Scientist: The target is mycothiol acetyltransferase from Ferrimicrobium: MKIRLTPMAEEHLEDVLRIEQKISGIPWSRRLFEDELGRREDRRYRVAVAEENDQLVGYLGMLYIVDEAHIATVGVDPDQWGRGVATRLVLDALEAAHMERIKDCTLEVRSHNERAKRLYQRFGFAPVALRRGYYHDNGEDAIIMWLYDLDAPTELARRREIADELDQGGSARV

The starting minibinder is: MRVLRKLLENPKLFDLALDIYRKYPKESADEIADRIYDAFNALNGKKRLTFDEAYAAVIYVDFYERKQ

In silico complex, binder last:
């Protein structure tokens, strides 16, 4: 699937919220997205749009906190899973963090979300901590994952390899 | 500075920051950061947290609470 990555804007929020409702047990509110879009200096919110029909198929939001990055949300329309949308979004975020001279990135993932854990491990994230009862909807634990030294030669090569696989049309992942 | 690393890998710092944030909902980020700075450094007996790190902790727990 060919997708275009572009800054998230107010015009995207109806579709972003529609995906949120499908995929999240604790969907973000419109107000939360609006607040994040207003905080441009230390935020990076992006959407993925299918080129063939201009349909919004995914999104990612990232925070910069001093010299560290935090991937705050990643969503992909379930109808588009397995087409490399999440992979392209995460690649875009980590390359942007690298351009900002960020060396470390973190995120939280539901302890039972094997699909997301595999995605992040592919990018070099590793589990480092468990937060019990982190998710209010069902009391699920969060796994805290970190990618350290994302500017190291091995990590640059890892992302280049992922990018090459995507360009070959072999995007079989999230 | 590695404030997210300290915060997310140190449950005591995270819980302290979150408790103070929740206890003082009408205070500014600077005022909440002062409280976290004072409480954390008193708890450890050494100055292990800078004010800037305490402020960044407020930024994170504010985001954490808004998505609850």
């Amino acid at each position: 699937m060919k997708i275009r990555l572009t800054p998230m804007a107010e015009e995207h929020l109806e579709d972003v919220l529609r995906i949120e409702q499908k995929i999240s047990g604790i969907p973000w509110s419109r107000r939360l997205f609006e607040d994040e879009l207003g905080r441009r200096e230390d935020r990076r919110y992006r959407v993925a749009v299918a080129e063939e029909n201009d349909q919004l198929v995914g999104y990612l939001g990232m925070l910069y906190i001093v010299d560290e990055a935090h991937i705050a949300t990643v969503g992909v329309d379930p109808d588009q899973w397995g087409r490399g949308v999440a992979t392209r979004l995460v690649l875009d975020a980590l390359e942007a963090a690298h351009m900002e001279r960020i060396k470390d990135c973190t995120l939280e993932v539901r302890s039972h979300n094997e699909r997301a854990k595999r995605l992040y491990q592919r990018f070099g994230f590793a589990p480092v901590a468990l937060r019990r009862g982190y998710y209010h909807d069902n009391g699920e634990d969060a796994i805290i994952m970190w990618l350290y030294d994302l500017d190291a030669p091995t990590e640059l090569a890892r992302r280049r390899e992922i990018a090459d696989e995507l360009d070959q049309g072999g995007s079989a992942r999230v | 500075m590695r404030v997210l690393r300290k915060l997310l890998e140190n449950p005591k710092l995270f819980d302290l920051a979150l408790d103070i944030y929740r206890k003082y909902p009408k205070e500014s980020a600077d005022e909440i950061a002062d409280r976290i700075y004072d409480a954390f450094n008193a708890l450890n007996g050494k100055k292990r947290l800078t004010f800037d790190e305490a402020y960044a902790a407020v930024i994170y727990v504010d985001f954490y609470e808004r998505k609850q």

Colleague: All the structures and outcomes here are predicted, and none is measured.

Scientist: The first mutant combines E9T, I59A and Y64W. Glu9 touches the target's Val128 and hydrogen-bonds to Tyr148, Ile59 has no stable contact, and Tyr64 rests on the target's Tyr134. What happens?

Colleague: The modelled interface improves, making this the template. On the target, Thr9 meets Ala129, Ala59 grazes Ile65, and Trp64 both touches and hydrogen-bonds to Tyr134. That bond may help, though no mutation is isolated.

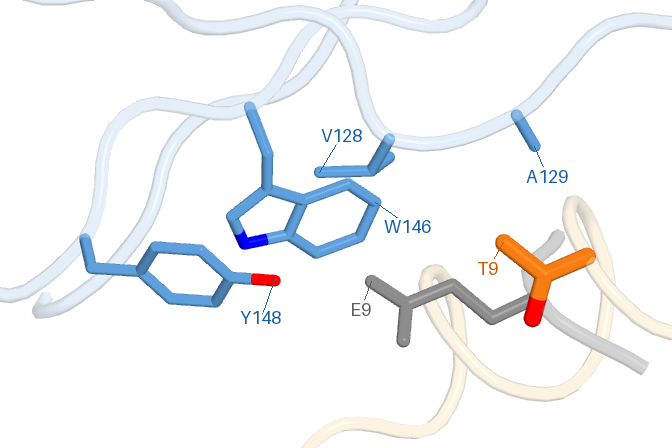
E9T near the target's Val128, Ala129, Trp146 and Tyr148, with the old side chain gray, the new one orange and target residues blue. Each close-up shows one of several predicted models, with close polar atoms joined by dashes; the text counts only contacts that most of the models share.

Scientist: What about R5E? Arg5, in the first helix, lies against the target's Trp146 and Tyr148, hydrogen-bonding to the latter.

Colleague: Again the modelled interface improves, and Glu5 joins the template. It keeps only Trp146, while Val3 and Ala59 settle against the target. Glutamate may suit the start of a helix and offset nearby positive charges, but its own contacts don't explain the gain.

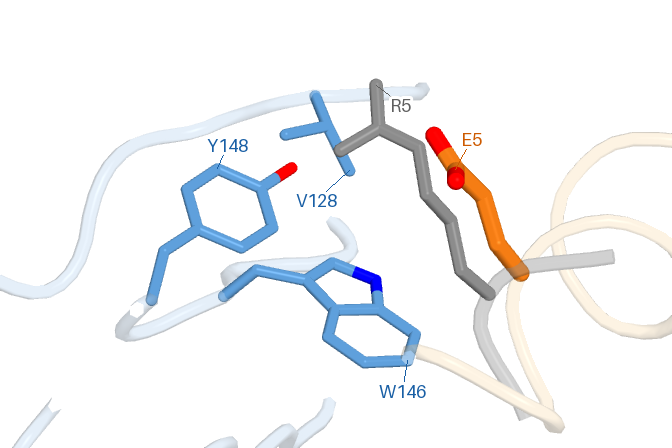
R5E with the target's Val128, Trp146 and Tyr148.

Scientist: And L4I? Leu4 sits against the target's Ile65 and Trp146, and its backbone hydrogen-bonds to Glu68.

Colleague: The modelled interface deteriorates sharply. Ile4 keeps that bond and touches the target's Ile65, Glu68, His70 and Thr106, but loses Trp146. Branching next to the backbone probably fits this site and the helix poorly, so greasiness alone seems insufficient.

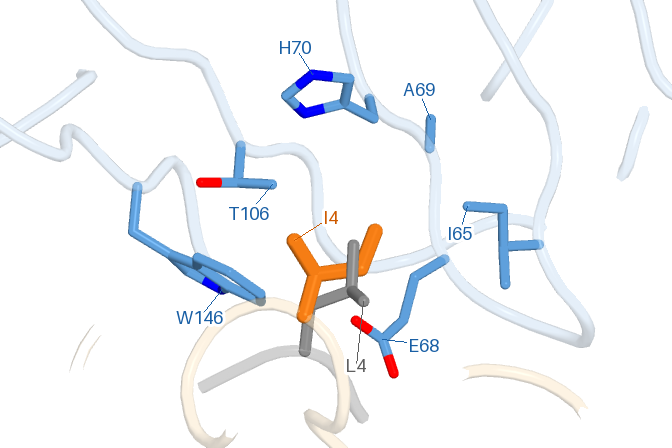
L4I among the target's Ile65, Glu68, His70, Thr106 and Trp146.

Scientist: Take R2L, L4A, F14G and Y60M. On the target, Arg2 touches Trp146 and Tyr148, Leu4 touches Ile65 and Trp146, Phe14 grazes Arg131, and Tyr60 meets His70 and hydrogen-bonds to Glu108 and Tyr134.

Colleague: The modelled interface deteriorates badly, and the binder cannot be placed reliably. Trimming several contacting side chains together probably removes too much support.

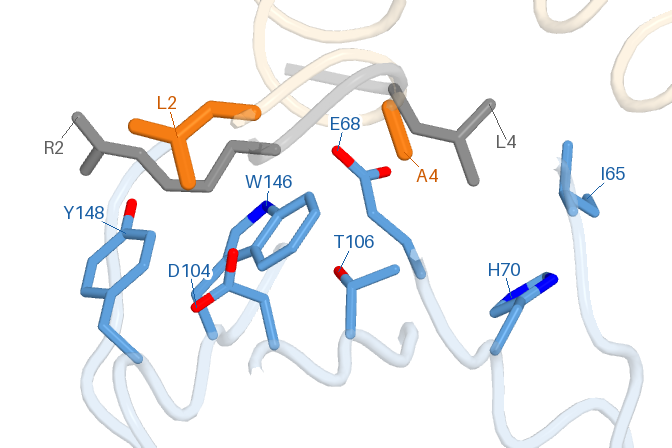
R2L and L4A near the target's Ile65, Glu68, Asp104, Trp146 and Tyr148.

Scientist: How about R2H, F14Y and A56L? Arg2 and Phe14 sit as before, and Ala56, in the fourth helix, brushes the target's Ile65 and Val66.

Colleague: Here too the modelled interface deteriorates greatly, leaving the binder's position uncertain. Histidine lacks arginine's reach and dependable charge, and Leu56 may crowd the target, but neither explanation is isolated.

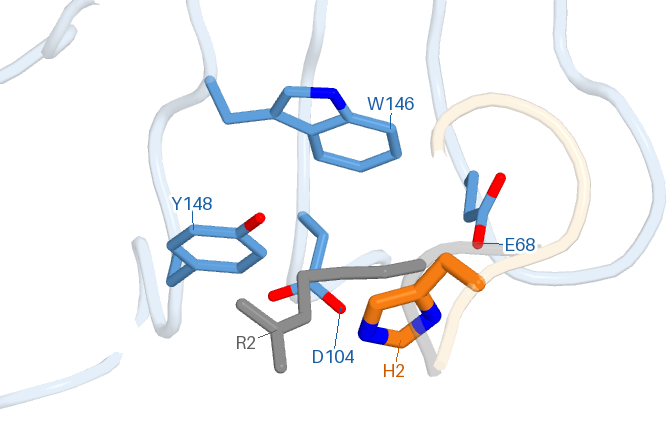
R2H with the target's Glu68, Asp104, Trp146 and Tyr148.

Scientist: Next come V3N, A39K, D52N and Y60F. Val3 touches the target's Val66 and Glu68, Asp52 touches Val66, and Ala39 has no lasting contact. Tyr60 still bonds to the target's Glu108 and Tyr134.

Colleague: With these the modelled interface improves, giving a new template. Asn3 keeps a backbone bond to the target's Glu68 and adds a hydrogen bond to Asp67. Asn52 grazes Val66, and Lys39 stays clear. Phe60 gives up its hydrogen bonds and lies against the target's Ile65 and His70. A polar residue beside acids and a nonpolar ring beside isoleucine could both contribute.

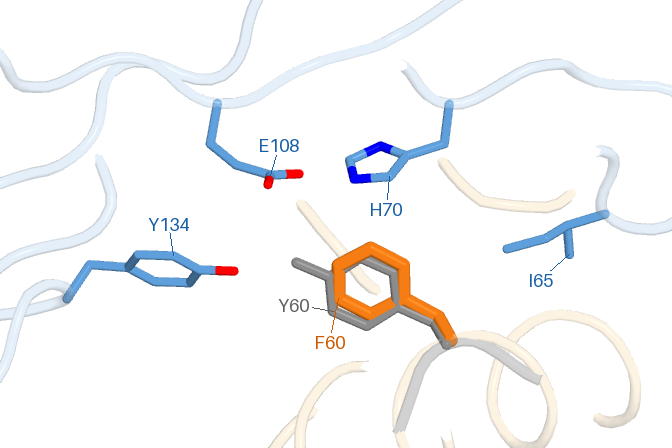
Y60F with the target's Ile65, His70, Glu108 and Tyr134.

Scientist: What of L8Q, N52D, A59Y and F60Y? Leu8 touches the target's Thr106, Ile144 and Trp146, with a backbone bond to Arg131. Asn52 grazes Val66, Ala59 and Phe60 meet Ile65, and Phe60 also meets His70.

Colleague: The modelled interface deteriorates. Gln8 hydrogen-bonds to the target's Thr106 and Trp146 but loses the Arg131 bond. Tyr59 still touches Ile65, and Tyr60 regains its bonds, while Trp64 loses its bond to the target's Tyr134. The new hydrogen bonds may not repay the cost of burying polar groups.

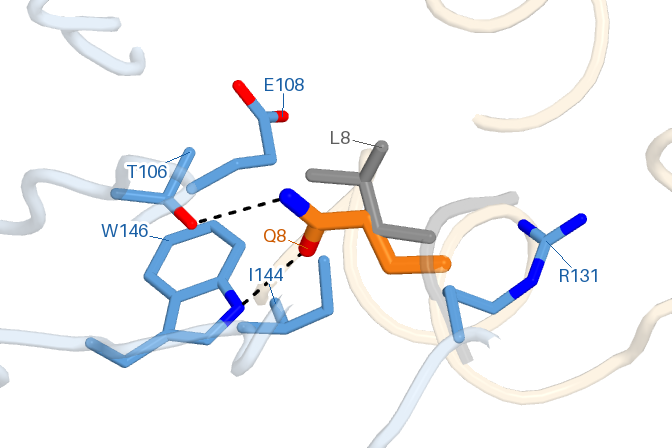
L8Q among the target's Thr106, Glu108, Arg131, Ile144 and Trp146.

Scientist: Consider K6R, L13Y, Y24H and E53Q. None of the old residues contacts the target consistently.

Colleague: The modelled interface improves, and this becomes the template. The replacements also stay clear, but Arg2, Leu4 and Glu5 gain contact with the target's Asp104, Thr106 and Tyr148, respectively. The effect is presumably indirect, perhaps through how the first helix sits.

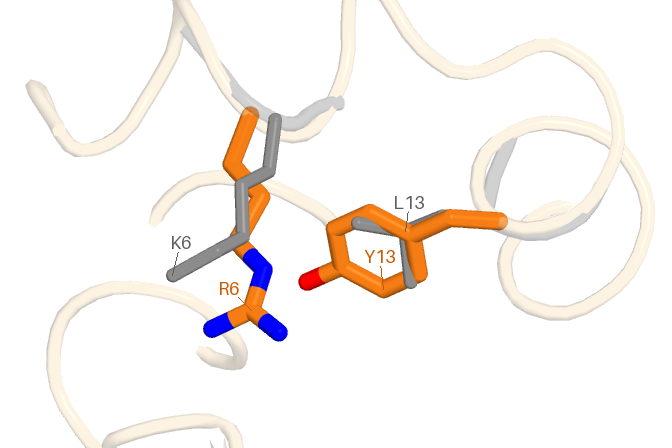
K6R and L13Y, with no target residue close enough to draw.

Scientist: And R2Y, L7V, F14L and F60I? Arg2 now forms salt bridges with the target's Asp104 and Asp149. Leu7 grazes Arg131, Phe14 touches it, and Phe60 lies against Ile65 and His70.

Colleague: This time the modelled interface deteriorates steeply. Tyr2 retains only the target's Tyr148, Val7 loses touch, and Leu14 and Ile60 keep their partners. Leu8's backbone bond also disappears. Losing the positive charge beside those aspartates is a plausible cause, though not an isolated one.

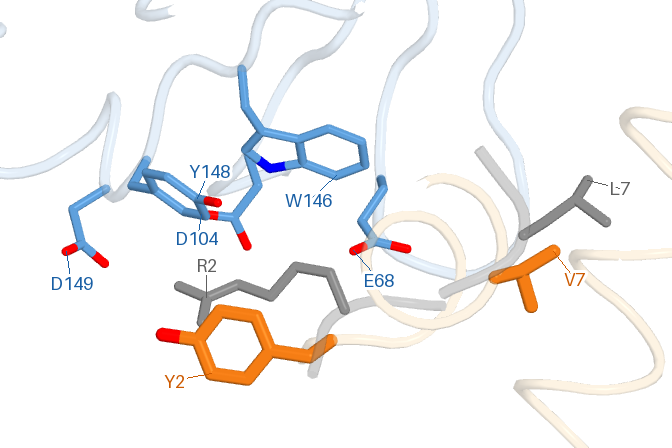
R2Y and L7V with the target's Glu68, Asp104, Trp146, Tyr148 and Asp149.

Scientist: What about A42G in the third helix, with K46D and L49I in the following loop? None has a regular target partner.

Colleague: The modelled interface is essentially unchanged, so the template stays. The new residues remain off the target, which probably explains the tolerance, although Trp64 loses some contact with the target's Tyr134.

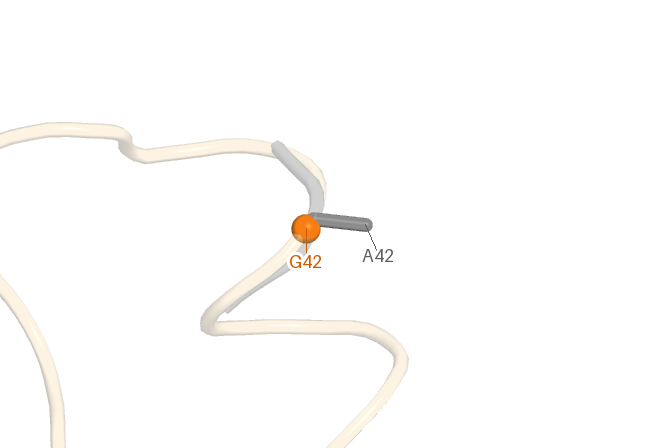
A42G, with no target residue within drawing range.

Scientist: Suppose we take L4S, E5L, L8Q and F14Y. On the target, Leu4 and Glu5 share Trp146, Glu5 hydrogen-bonds to Tyr148, Leu8 touches Ile144, and Phe14 meets Arg131.

Colleague: The modelled interface deteriorates severely, and no dependable arrangement emerges. Making both leucines polar likely strips the first helix of its hydrophobic footing, though the other mutations may contribute.

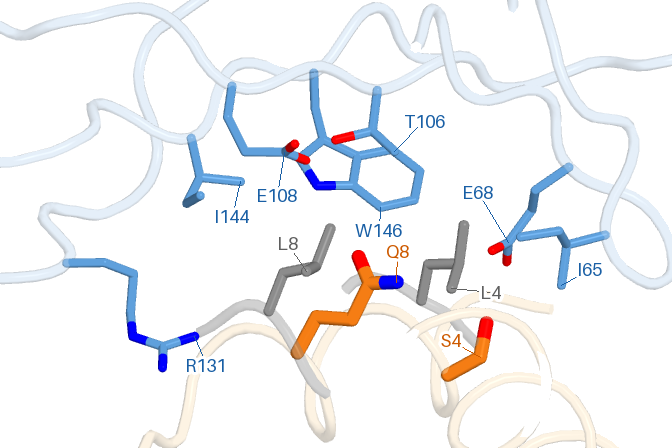
L4S and L8Q, overlaid on the template's pose, near the target's Ile65, Thr106, Ile144 and Trp146.

Scientist: How do E5N, Y55Q, A59R and F60Y fare? Glu5 lies against the target's Trp146 and Tyr148, Tyr55 brushes Val66, and Ala59 and Phe60 share Ile65.

Colleague: They make the modelled interface deteriorate markedly. Asn5 loses both aromatic partners and merely grazes the target's Glu68, while the other replacements keep their neighbours. Arg2 and Leu4 lose contacts too, suggesting a loosened first helix.

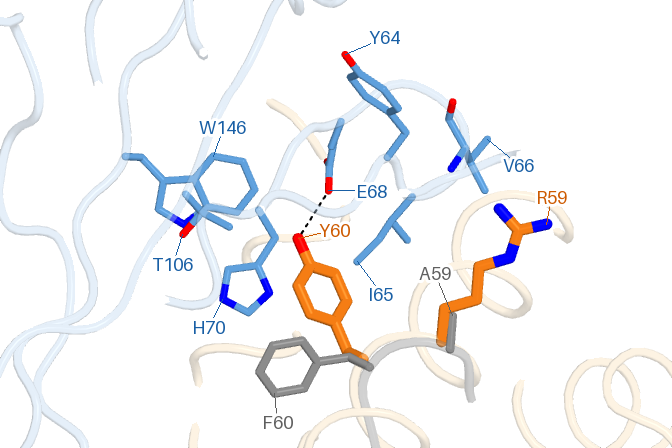
F60Y and A59R near the target's Ile65, Val66, Glu68 and His70.

Scientist: And K23Q alone? Lys23, in the second helix, has no persistent target contact.

Colleague: The modelled interface holds level, and the template stays. Gln23 is also clear of the target, so this charge seems dispensable.

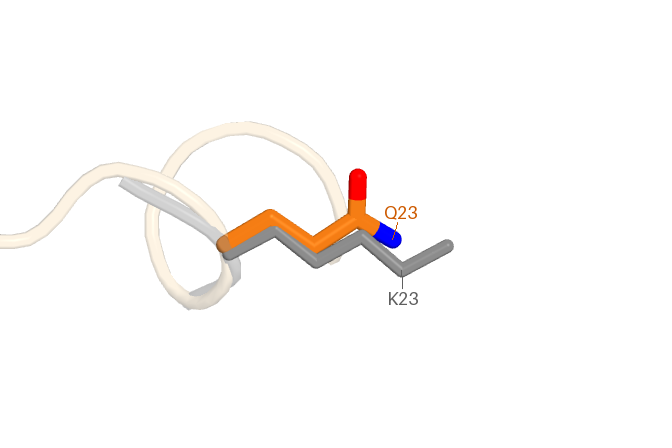
K23Q, with no target residue near enough to show.

Scientist: What if K23Q comes with M1L and K46D? None of the old residues steadily engages the target.

Colleague: There is no appreciable change in the modelled interface, and none is adopted. Trp64 again loses some contact with the target's Tyr134, but the replacements stay clear, probably leaving little to gain or lose.

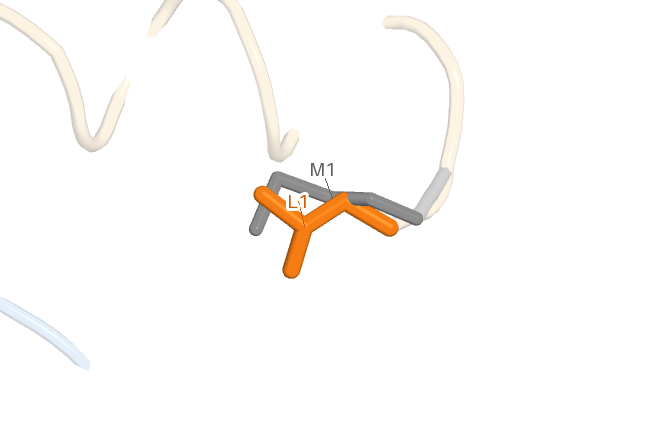
M1L, with no target residue close enough to appear.

Scientist: What about L7V, R22L, F40W and V58A? Only Leu7 reaches the target, brushing Arg131.

Colleague: The modelled interface stays about the same, as does the template. Val7 still brushes that arginine, and the others remain clear. Gains elsewhere, including a Gln68 hydrogen bond to the target's His136, may offset Phe60 leaving Ile65. This suggests L7V was not the main problem when combined with R2Y.

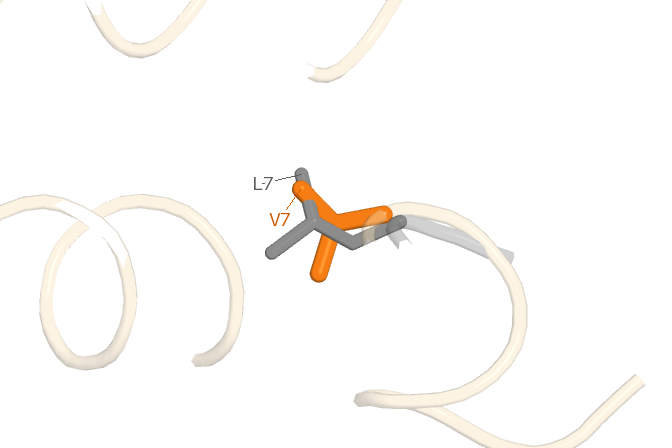
L7V, with no target residue in drawing range.

Scientist: Take P11V, F60Y, D62H and Q68A. On the target, Pro11 touches Arg131, Phe60 meets Ile65 and His70, Asp62 forms a salt bridge with Arg39, and Gln68 grazes His136.

Colleague: The modelled interface deteriorates considerably. Val11 keeps its partner, Tyr60 hydrogen-bonds to the target's Glu108 and Tyr134, and Ala68 touches Ile26. His62 only skims the target's Arg39, so the lost salt bridge may matter, as may losing proline's rigidity.

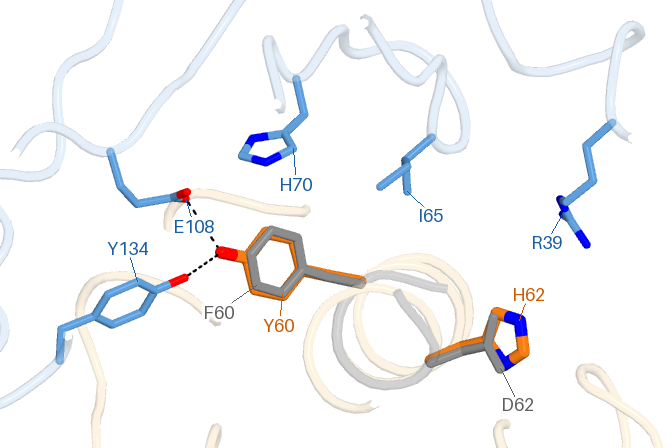
F60Y and D62H with the target's Arg39, Ile65, His70, Glu108 and Tyr134.

Scientist: Which design is best overall?

Colleague: The template completed by K6R, L13Y, Y24H and E53Q. Its modelled interface is confidently predicted and greatly improves on the start: MRNLERLLTNPKYFDLALDIYRKHPKESADEIADRIYDKFNALNGKKRLTFNQAYAAVAFVDFWERKQ

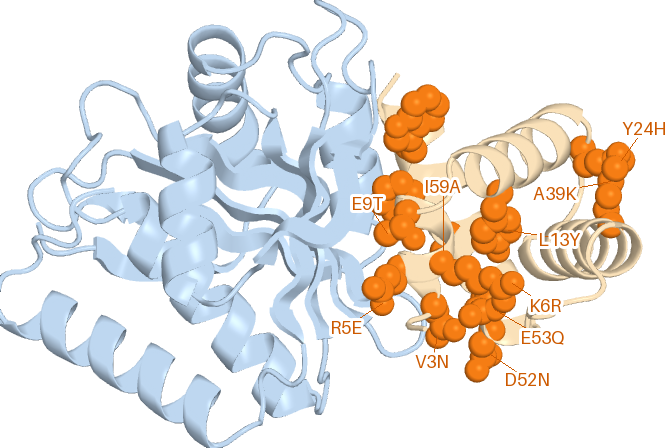
The final complex, with the target pale blue, the binder pale orange and side chains differing from the start as orange spheres.

Scientist: So what does this target want from a binder?

Colleague: The predictions favor a first helix seated on the target's strands. Leu4 covers the target's Ile65, Thr106 and Trp146, and Leu8 meets Ile144. Around them, Arg2 pairs with the target's Asp104 and Asp149, Asn3 bonds to Asp67, and Glu5 meets Trp146 and Tyr148. Backbone bonds to the target's Glu68 and Arg131 complete the hold.

On the fourth helix, they favor small Ala59 and nonpolar Phe60 by the target's Ile65, acidic Asp62 by Arg39, and Trp64 by Tyr134. Phe63 against the target's Trp28 and Leu63, and Arg66 paired with Glu36, also contribute contacts but are never varied.

Avoid isoleucine at binder position 4 and, more tentatively, replacing Arg2, making Leu4 or Leu8 polar, enlarging Ala59, restoring Tyr60 or removing Asp62's charge. Only the preferences for Leu4 over isoleucine and Glu5 over arginine rest on single mutations.